The target is Mycoplasma L-threonylcarbamoyladenylate synthase.

Target sequence: MLKNHEENKAIELLKQNKIIILPTDTIYGLSAVYSLENERQINKIKKADLNKRLIILISSLDQLKDLDIVDQTDKELLLSDQPTTVIFKTKDSSVAVRLVKRQDIKNIINTVGPIISTSVNFHKFEPLKTKIDLENFNKDIVVFFDKELNGSASRIYDSINKKYIR

Starting minibinder: GLSPEQKEFFMDLLLDYFKENPDDADDKTPDEIMELFGDETKDFSEEEKKEFKEMIEIIQEYIDN

Structure prediction before any mutation:
């Protein structure tokens, strides 16, 4: 787990709209406070389509209210023991959401609100896992490392079409 | 519009396609994917084509996240 001073530093940087690298329940993620501009900047760093939608981490179901979701019918899937991302319809588009379980990251998200999270890699490359590789990905991005993470990608449920897509 | 049974069938069809062709999530547009299923969708109304295209867009957007 991250130490308290590391949580406080992560909170400080996120409030400044900085992109940082955080551990998650599964793998390390490029992370920023949720906004379309921050999503675009992360995609630019990854050399991906600038408009690609990324996963949003929340700390509680109450934070779904911040995401313009029009139908929350399947929100209880976010509580599953197996890591589960749910795609919800929004007014104009969609959003993919996962509830974080590790308490250190919950504490951060409780303070700053929902955050973007995506694998630390250039588009189509494998996610980086080691401290050295994560730190070398981009010198301007602060890395919060506690241990190597070898989690599997979450399953993904499409609540618009009522189907697991992965 | 598409019935629930049709939505299930076409979601399975699309998911099987992207399982066998993973690069097409990035390398083809939704319209290009729709053209590959022209025989299956030739009798679709405009609303049904729009619904099918939305299924493609959701899969392409998120399957590799």
């Amino acid at each position: 787990m991250l130490k308290n001073h590391e949580e406080n530093k992560a909170i400080e940087l996120l409030k400044q709209n900085k992109i940082i690298i955080l551990p998650t329940d599964t793998i390390y993620g490029l992370s920023a406070v949720y906004s379309l501009e921050n999503e675009r900047q992360i995609n630019k760093i990854k050399k991906a389509d600038l408009n690609k939608r990324l996963i949003i981490l929340i700390s509680s179901l109450d934070q779904l209210k911040d995401l313009d979701i029009v139908d929350q019918t399947d929100k209880e899937l976010l509580l599953s023991d197996q890591p589960t991302t749910v795609i919800f319809k929004t007014k104009d588009s969609s959003v993919a959401v996962r509830l974080v379980k590790r308490q250190d990251i919950k504490n951060i998200i409780n303070t700053v609100g929902p955050i973007i999270s995506t694998s630390v890699n250039f588009h189509k490359f494998e996610p980086l896992k080691t401290k050295i590789d994560l730190e070398n990905f981009n010198k301007d991005i602060v890395v919060f490392f506690d241990k190597e993470l070898n989690g599997s990608a979450s399953r993904i449920y499409d609540s618009i079409n009522k189907k697991y897509i992965r | 519009g598409l019935s629930p049974e049709q939505k299930e069938f076409f979601m399975d069809l699309l998911l099987d396609y992207f399982k066998e062709n993973p690069d097409d999530a990035d390398d083809k547009t939704p319209d290009e994917i729709m053209e590959l299923f022209g025989d299956e969708t030739k009798d679709f109304s405009e609303e049904e084509k729009k619904e099918f295209k939305e299924m493609i867009e959701i899969i392409q957007e998120y399957i590799d996240n």

All structures and substitution effects described here are computed predictions, not measurements.

## Step 1: Positions 8 and 44

Changing binder glutamate 8 to aspartate and phenylalanine 44 to leucine is predicted to be beneficial. In helix 1, the shorter Asp8 keeps the salt bridge that glutamate makes with target Lys163. Loop residue 44 has no lasting contact with the target in either form. Elsewhere, binder Leu15 loses contact with target Lys163, and binder Ile58 with target Asp158. These contacts do not explain the gain. Both substitutions carry forward into the new parent, the best design so far.

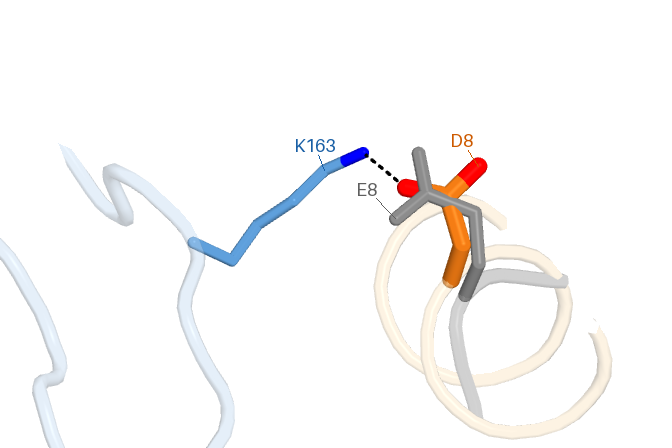
Binder glutamate 8 to aspartate beside target Lys163, with the old side chain gray, the new one orange and target residues blue. Here and below, any dashes link polar atoms that lie close in one sampled model; the description keeps to bonds found in a majority of the models.

## Step 2: Positions 7 and 25

With lysine 7 to arginine and alanine 25 to valine, the modelled interaction gets stronger. Lys7 in helix 1 only grazes target Ile160, whereas arginine lies against target Asn161 and hydrogen-bonds to it. Its broad guanidinium group suits an amide partner and plausibly supplies the gain, though the substitutions are not tested separately. Residue 25 in helix 2 stays off the target. Both join the parent.

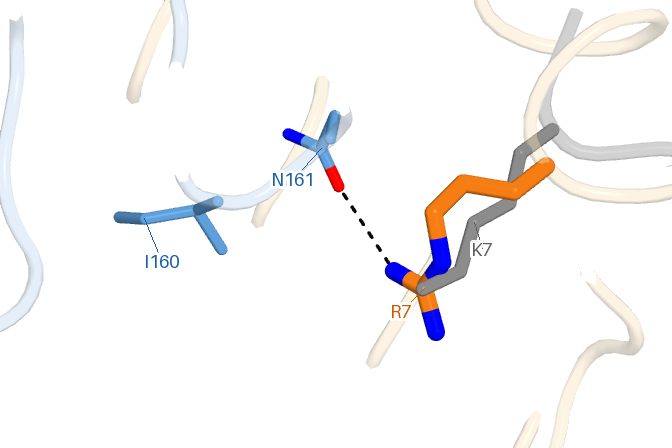
Binder lysine 7 to arginine, with target Ile160 and Asn161.

## Step 3: Positions 15 and 58

Leucine 15 to threonine, paired with isoleucine 58 to leucine, ranks worse than the parent. In the parent's helix 1, Leu15 rests against both Lys163 and Ile165 of the target; the smaller threonine reaches only Ile165. In helix 4, Leu58 keeps isoleucine's contact with target Ile87 and adds Asp158. Binder Asp26 also loses its salt bridge to target Lys124. Reduced nonpolar coverage at position 15 may contribute, and the parent stays.

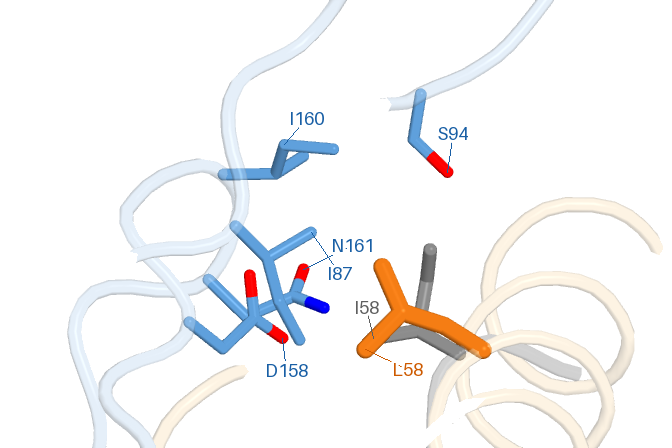
Binder isoleucine 58 to leucine, with target Ile87, Asp158 and Ile160.

## Step 4: Positions 15 and 58 again

Combining leucine 15 to threonine with isoleucine 58 to methionine is predicted to be strongly deleterious. Thr15 again touches only target Ile165, while Met58 trades target Ile87 for Asp158. Binder Arg7 no longer lies against target Asn161, and polar contacts around target Lys52 and Arg53 rearrange. Because this design differs from the previous one only at position 58, methionine appears less suitable than leucine, perhaps because it abandons a hydrophobic partner. Neither substitution is kept.

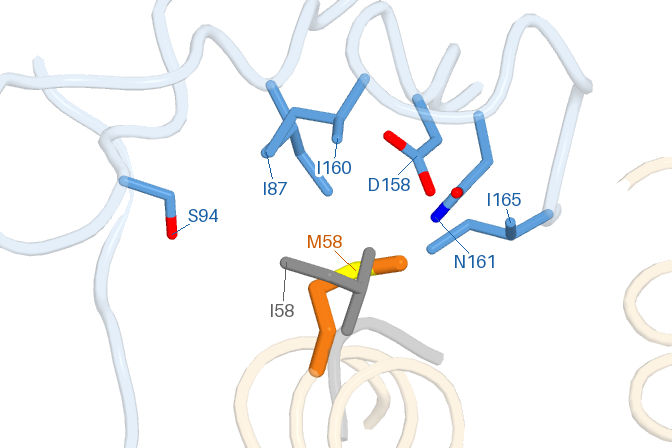
Binder isoleucine 58 to methionine, with target Ile87, Asp158 and Ile165.

## Step 5: Positions 7 and 55

The modelled interaction gets much weaker with arginine 7 to methionine and methionine 55 to tryptophan. Met7 cannot donate arginine's hydrogen bond and only brushes target Asn161. Trp55 in helix 4 keeps methionine's contact with Asn161 and adds a hydrogen bond, but binder Met11 loses that residue and binder Ile58 loses target Ile87. The bulky indole may displace its neighbors, although the missing arginine could matter as much. The pair is dropped.

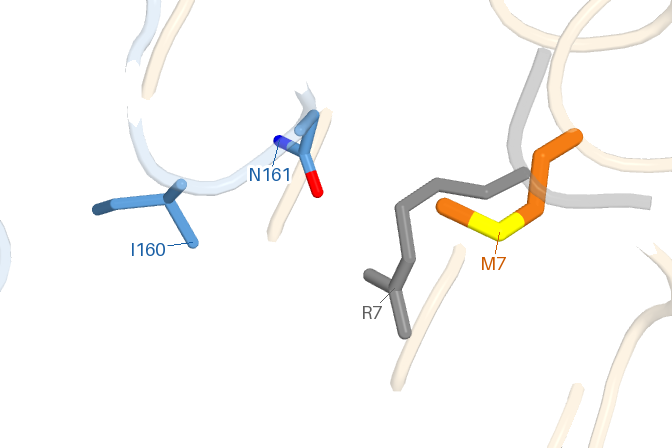
Binder arginine 7 to methionine, with target Ile160 and Asn161.

## Step 6: Positions 12 and 62

Aspartate 12 to glutamate together with tyrosine 62 to glutamine ranks worse. Glu12 in helix 1 preserves the salt bridge to target Lys163 and adds close contact with it. Tyr62 in helix 4 nestles among target Arg53, Ile87, Ser94 and Ala96, hydrogen-bonding to both the side chain and backbone of Ser94. Glutamine retains only Ile87 and a new hydrogen bond to the Arg53 backbone. Losing a ring that combines broad packing with a polar tip is the likelier cost. The parent is unchanged.

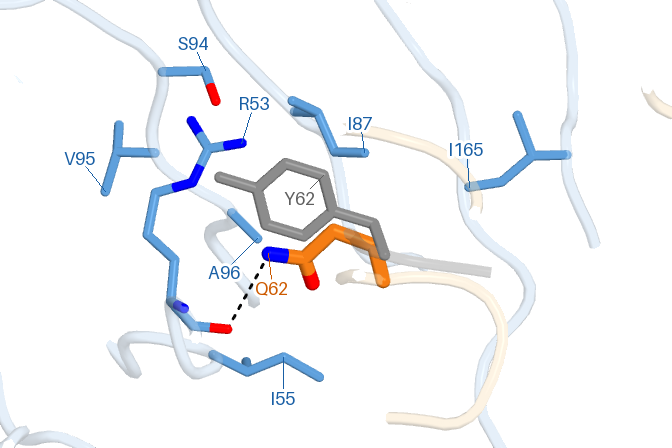
Binder tyrosine 62 to glutamine, with target Arg53, Ile87, Ser94 and Ala96.

## Step 7: Positions 55 and 63

Replacing methionine 55 with leucine and isoleucine 63 with phenylalanine is predicted to be deleterious. Leu55 touches target Asn161 as methionine does. Ile63, in the binder's terminal loop, makes a backbone hydrogen bond to target Arg166; Phe63 loses it and merely skims target Ile165 and Arg166. The larger ring may shift the main chain out of bonding position. Neither change carries forward.

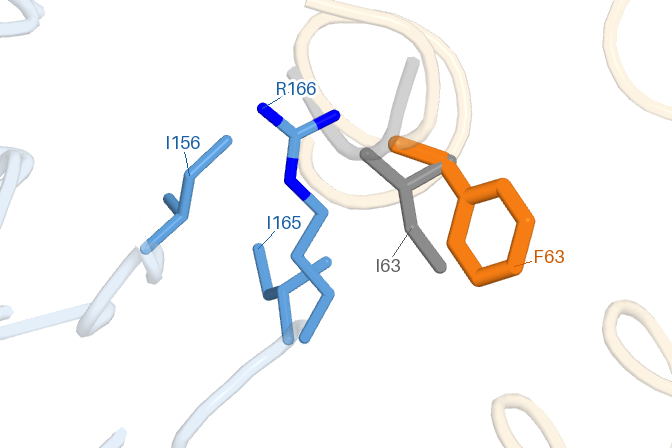
Binder isoleucine 63 to phenylalanine, with target Ile165 and Arg166.

## Step 8: Positions 61 and 65

Glutamate 61 to glutamine with asparagine 65 to glutamine is predicted to be neutral. Glu61 in helix 4 hydrogen-bonds through its backbone to target Lys52 and also bonds to the backbone of target Arg53; Gln61 only leans against Arg53. At the binder's end, Gln65 gives up asparagine's hydrogen bond to target Lys52, keeps its links to Arg53, Ile55 and Arg166, and adds contact with Leu54. The lost bonds seem dispensable or compensated. The parent is retained.

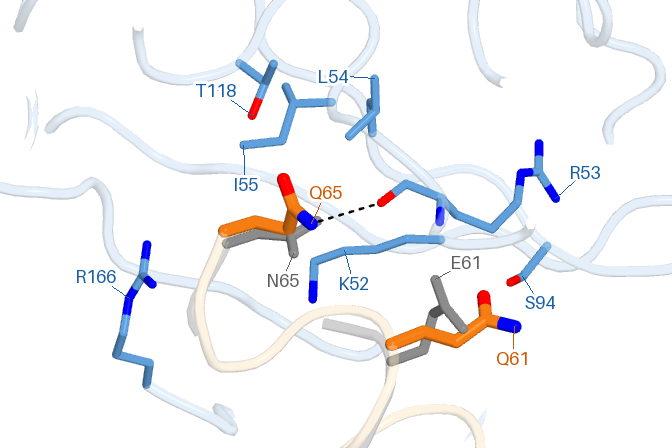
Binder glutamate 61 and asparagine 65 to glutamine, with target Lys52, Arg53, Leu54, Ile55 and Arg166.

## Step 9: Positions 11 and 59

The modelled interaction weakens with methionine 11 to glutamate and isoleucine 59 to valine. Glu11 in helix 1 keeps methionine's contacts with target Asn161 and Lys163 and adds Ile165, but brings a negative charge close to target Asp158. Repulsion plausibly outweighs the extra contact. Residue 59 in helix 4 only grazes target Ile165 in either form. Both substitutions are discarded.

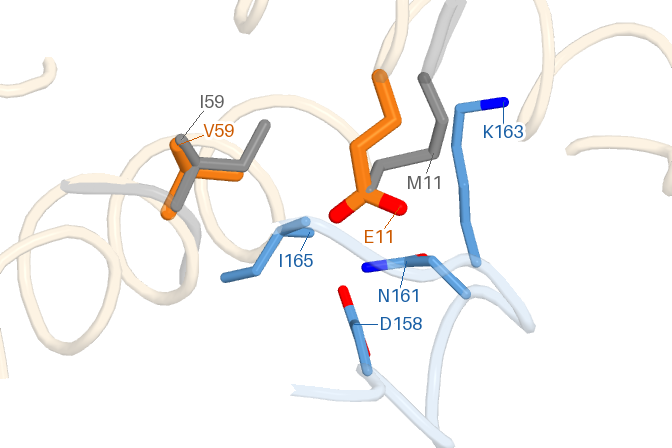
Binder methionine 11 to glutamate and isoleucine 59 to valine, with target Asp158, Asn161, Lys163 and Ile165.

## Step 10: Positions 15 and 61

Leucine 15 to alanine alongside glutamate 61 to glutamine ranks far worse. Alanine's methyl group reaches neither of leucine's target partners, Lys163 and Ile165. Gln61 stays against target Arg53, with a bond between their backbones replacing glutamate's hydrogen bonds. The binder also loses the contact of Ile58 with target Ile87 and the bond from Ile63 to target Arg166. Since Gln61 is tolerated in step 8, lost packing at position 15 is the likelier cause. The parent stands.

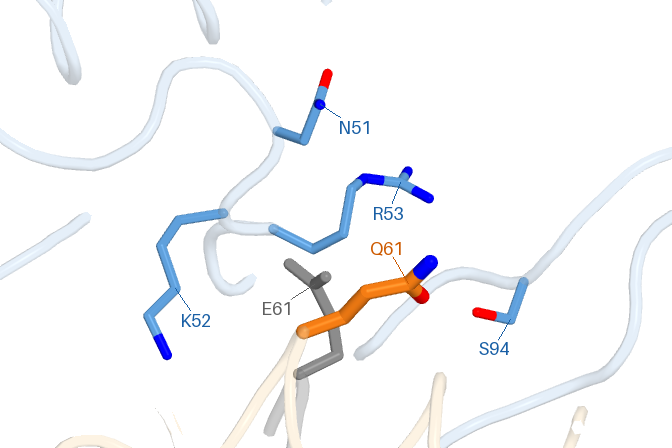
Binder glutamate 61 to glutamine, with target Lys52, Arg53 and Ser94.

## Step 11: Positions 26 and 63

Changing aspartate 26 to serine and isoleucine 63 to proline is predicted to be strongly deleterious. In helix 2, the uncharged serine cannot form aspartate's salt bridge and only brushes target Lys124. Pro63 keeps the backbone bond to target Arg166, yet binder Ile58, Glu61 and Tyr62 lose links to target Ile87, Lys52 and Ser94, respectively. Proline's constrained backbone may distort the end of helix 4. The salt bridge also vanishes in neutral step 8, so its loss alone seems an insufficient explanation. Neither substitution is adopted.

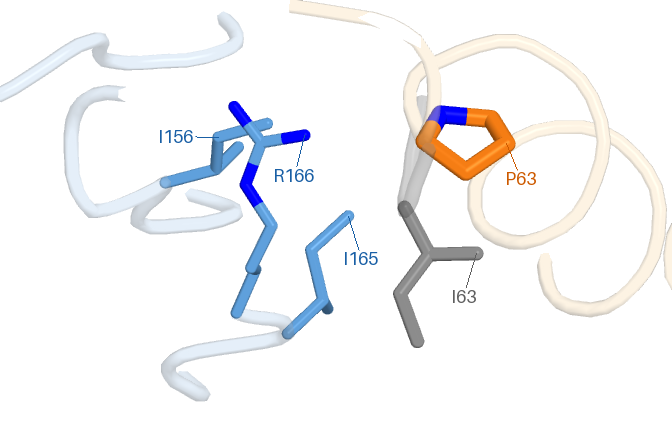
Binder isoleucine 63 to proline, with target Ile165 and Arg166.

## Step 12: Positions 61 and 63

The design with glutamate 61 to asparagine and isoleucine 63 to phenylalanine ranks worse. Asn61 touches target Arg53 but makes neither of glutamate's hydrogen bonds. Phe63 again lacks the backbone bond to target Arg166, and binder Asn65 loses its bond to target Lys52. The same decline with a different companion in step 7 points toward phenylalanine, without proving it responsible. The parent remains.

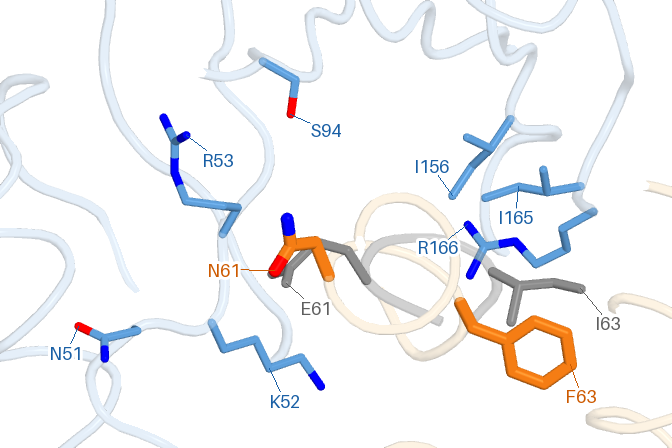
Binder glutamate 61 to asparagine and isoleucine 63 to phenylalanine, with target Lys52, Arg53, Ile165 and Arg166.

## Step 13: Positions 20 and 61

Glutamate 20 to asparagine plus glutamate 61 to glutamine leaves the modelled interaction about as strong. Residue 20 in helix 1 makes no persistent target contact before or after. Gln61 loses glutamate's hydrogen bonds and has only glancing contact with target Lys52, Arg53 and Ser94, suggesting that position 61 contributes less than its contacts imply. The parent is kept.

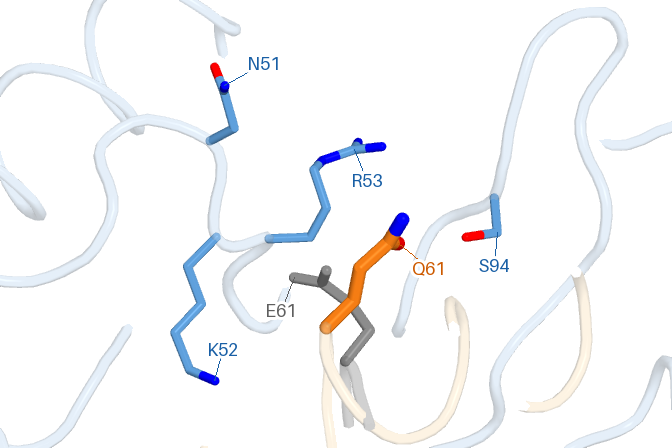
Binder glutamate 61 to glutamine near target Lys52, Arg53 and Ser94.

## Step 14: Positions 15 and 61

With leucine 15 to arginine and glutamate 61 to tyrosine, the design ranks far worse. Arg15 keeps contact with target Ile165 and hydrogen-bonds to the backbone of target Tyr164, but places a positive charge near target Lys163, where leucine offers a nonpolar surface. Tyr61 rests on target Arg53 without glutamate's hydrogen bonds. Charge repulsion is a plausible cause, though the ring at position 61 may add to it. Both changes are set aside.

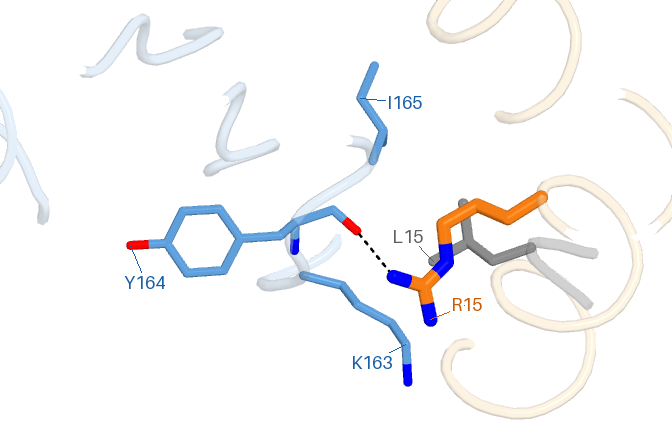
Binder leucine 15 to arginine, with target Lys163, Tyr164 and Ile165.

## Step 15: Positions 34 and 61

Methionine 34 to alanine with glutamate 61 to glutamine is predicted to be neutral. Residue 34 in helix 3 stays clear of the target in both forms. Gln61 again keeps contact with target Arg53 while shedding the hydrogen bonds, further suggesting that this position needs no negative charge despite its basic neighbors on the target. The parent does not change.

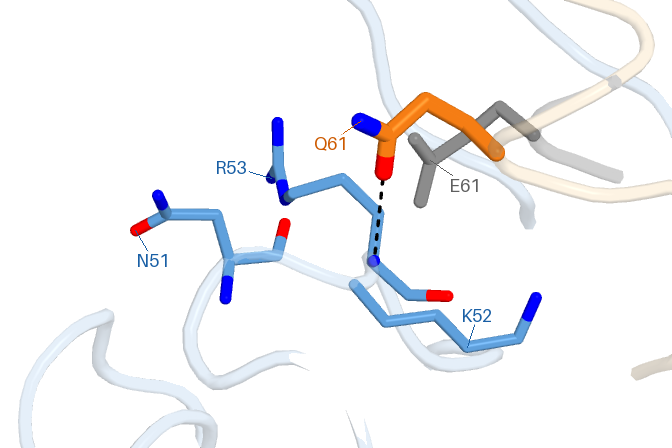
Binder glutamate 61 to glutamine, with target Asn51, Lys52 and Arg53.

## Step 16: Positions 59 and 63

The modelled interaction becomes much weaker with isoleucine 59 to methionine and isoleucine 63 to threonine. Met59 makes fuller contact with target Ile165 than isoleucine does. Thr63, however, loses the backbone bond to target Arg166 and only skims target Lys52 and Ile165. Binder Asn65 also lets go of target Lys52, Arg53 and Ile55. Either substitution may unsettle the terminal loop, and neither is kept.

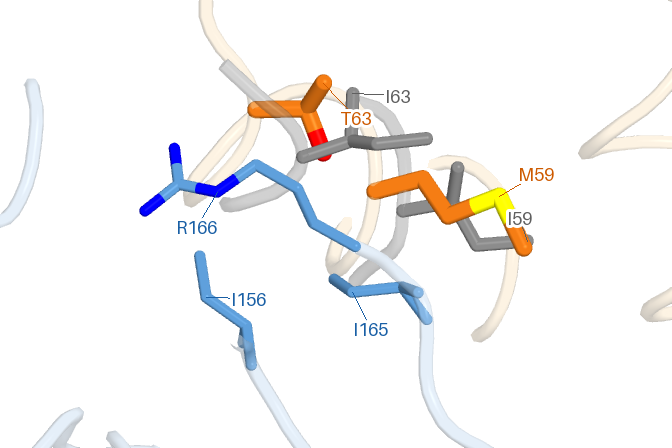
Binder isoleucine 59 to methionine and isoleucine 63 to threonine, with target Ile165 and Arg166.

## The final design

The best design comes from step 2 and carries Arg7, Asp8, Val25 and Leu44. It ranks better than the start, and its interface is predicted with confidence.

Final sequence: GLSPEQRDFFMDLLLDYFKENPDDVDDKTPDEIMELFGDETKDLSEEEKKEFKEMIEIIQEYIDN

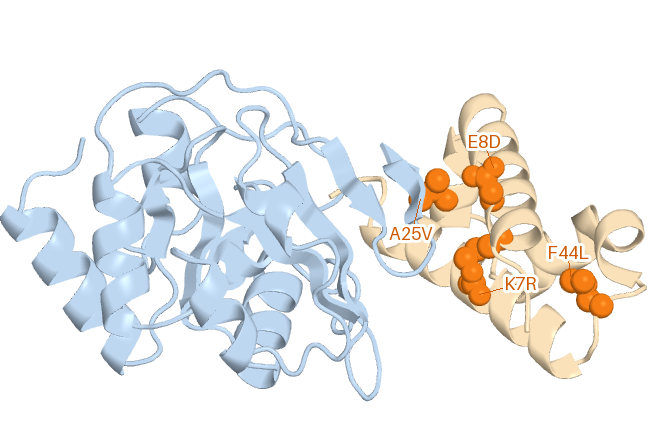
The final complex, with the target pale blue, the binder pale orange and side chains that differ from the start as orange spheres.

## What the target wants

Although every step changes two residues, the predictions favor a consistent pattern. On binder helix 1, they favor arginine at 7 for target Asn161, acidic residues at 8 and 12 for target Lys163, and sizeable nonpolar side chains at 11 and 15. Designs with a negative charge at 11, or a small or positive residue at 15, rank worse.

On helix 4, they favor methionine at 55 beside target Asn161, isoleucine at 58 against target Ile87, and tyrosine at 62, whose ring fills the site around target Ser94. Position 61 tolerates glutamine. In the terminal loop, they favor an amide side chain at 65 and isoleucine at 63, apparently to hold the chain against target Arg53, Ile55 and Arg166; designs with phenylalanine, proline or threonine at 63 all rank worse. An added contact appears to be a poor bargain when it brings like charges together or dislodges its neighbors.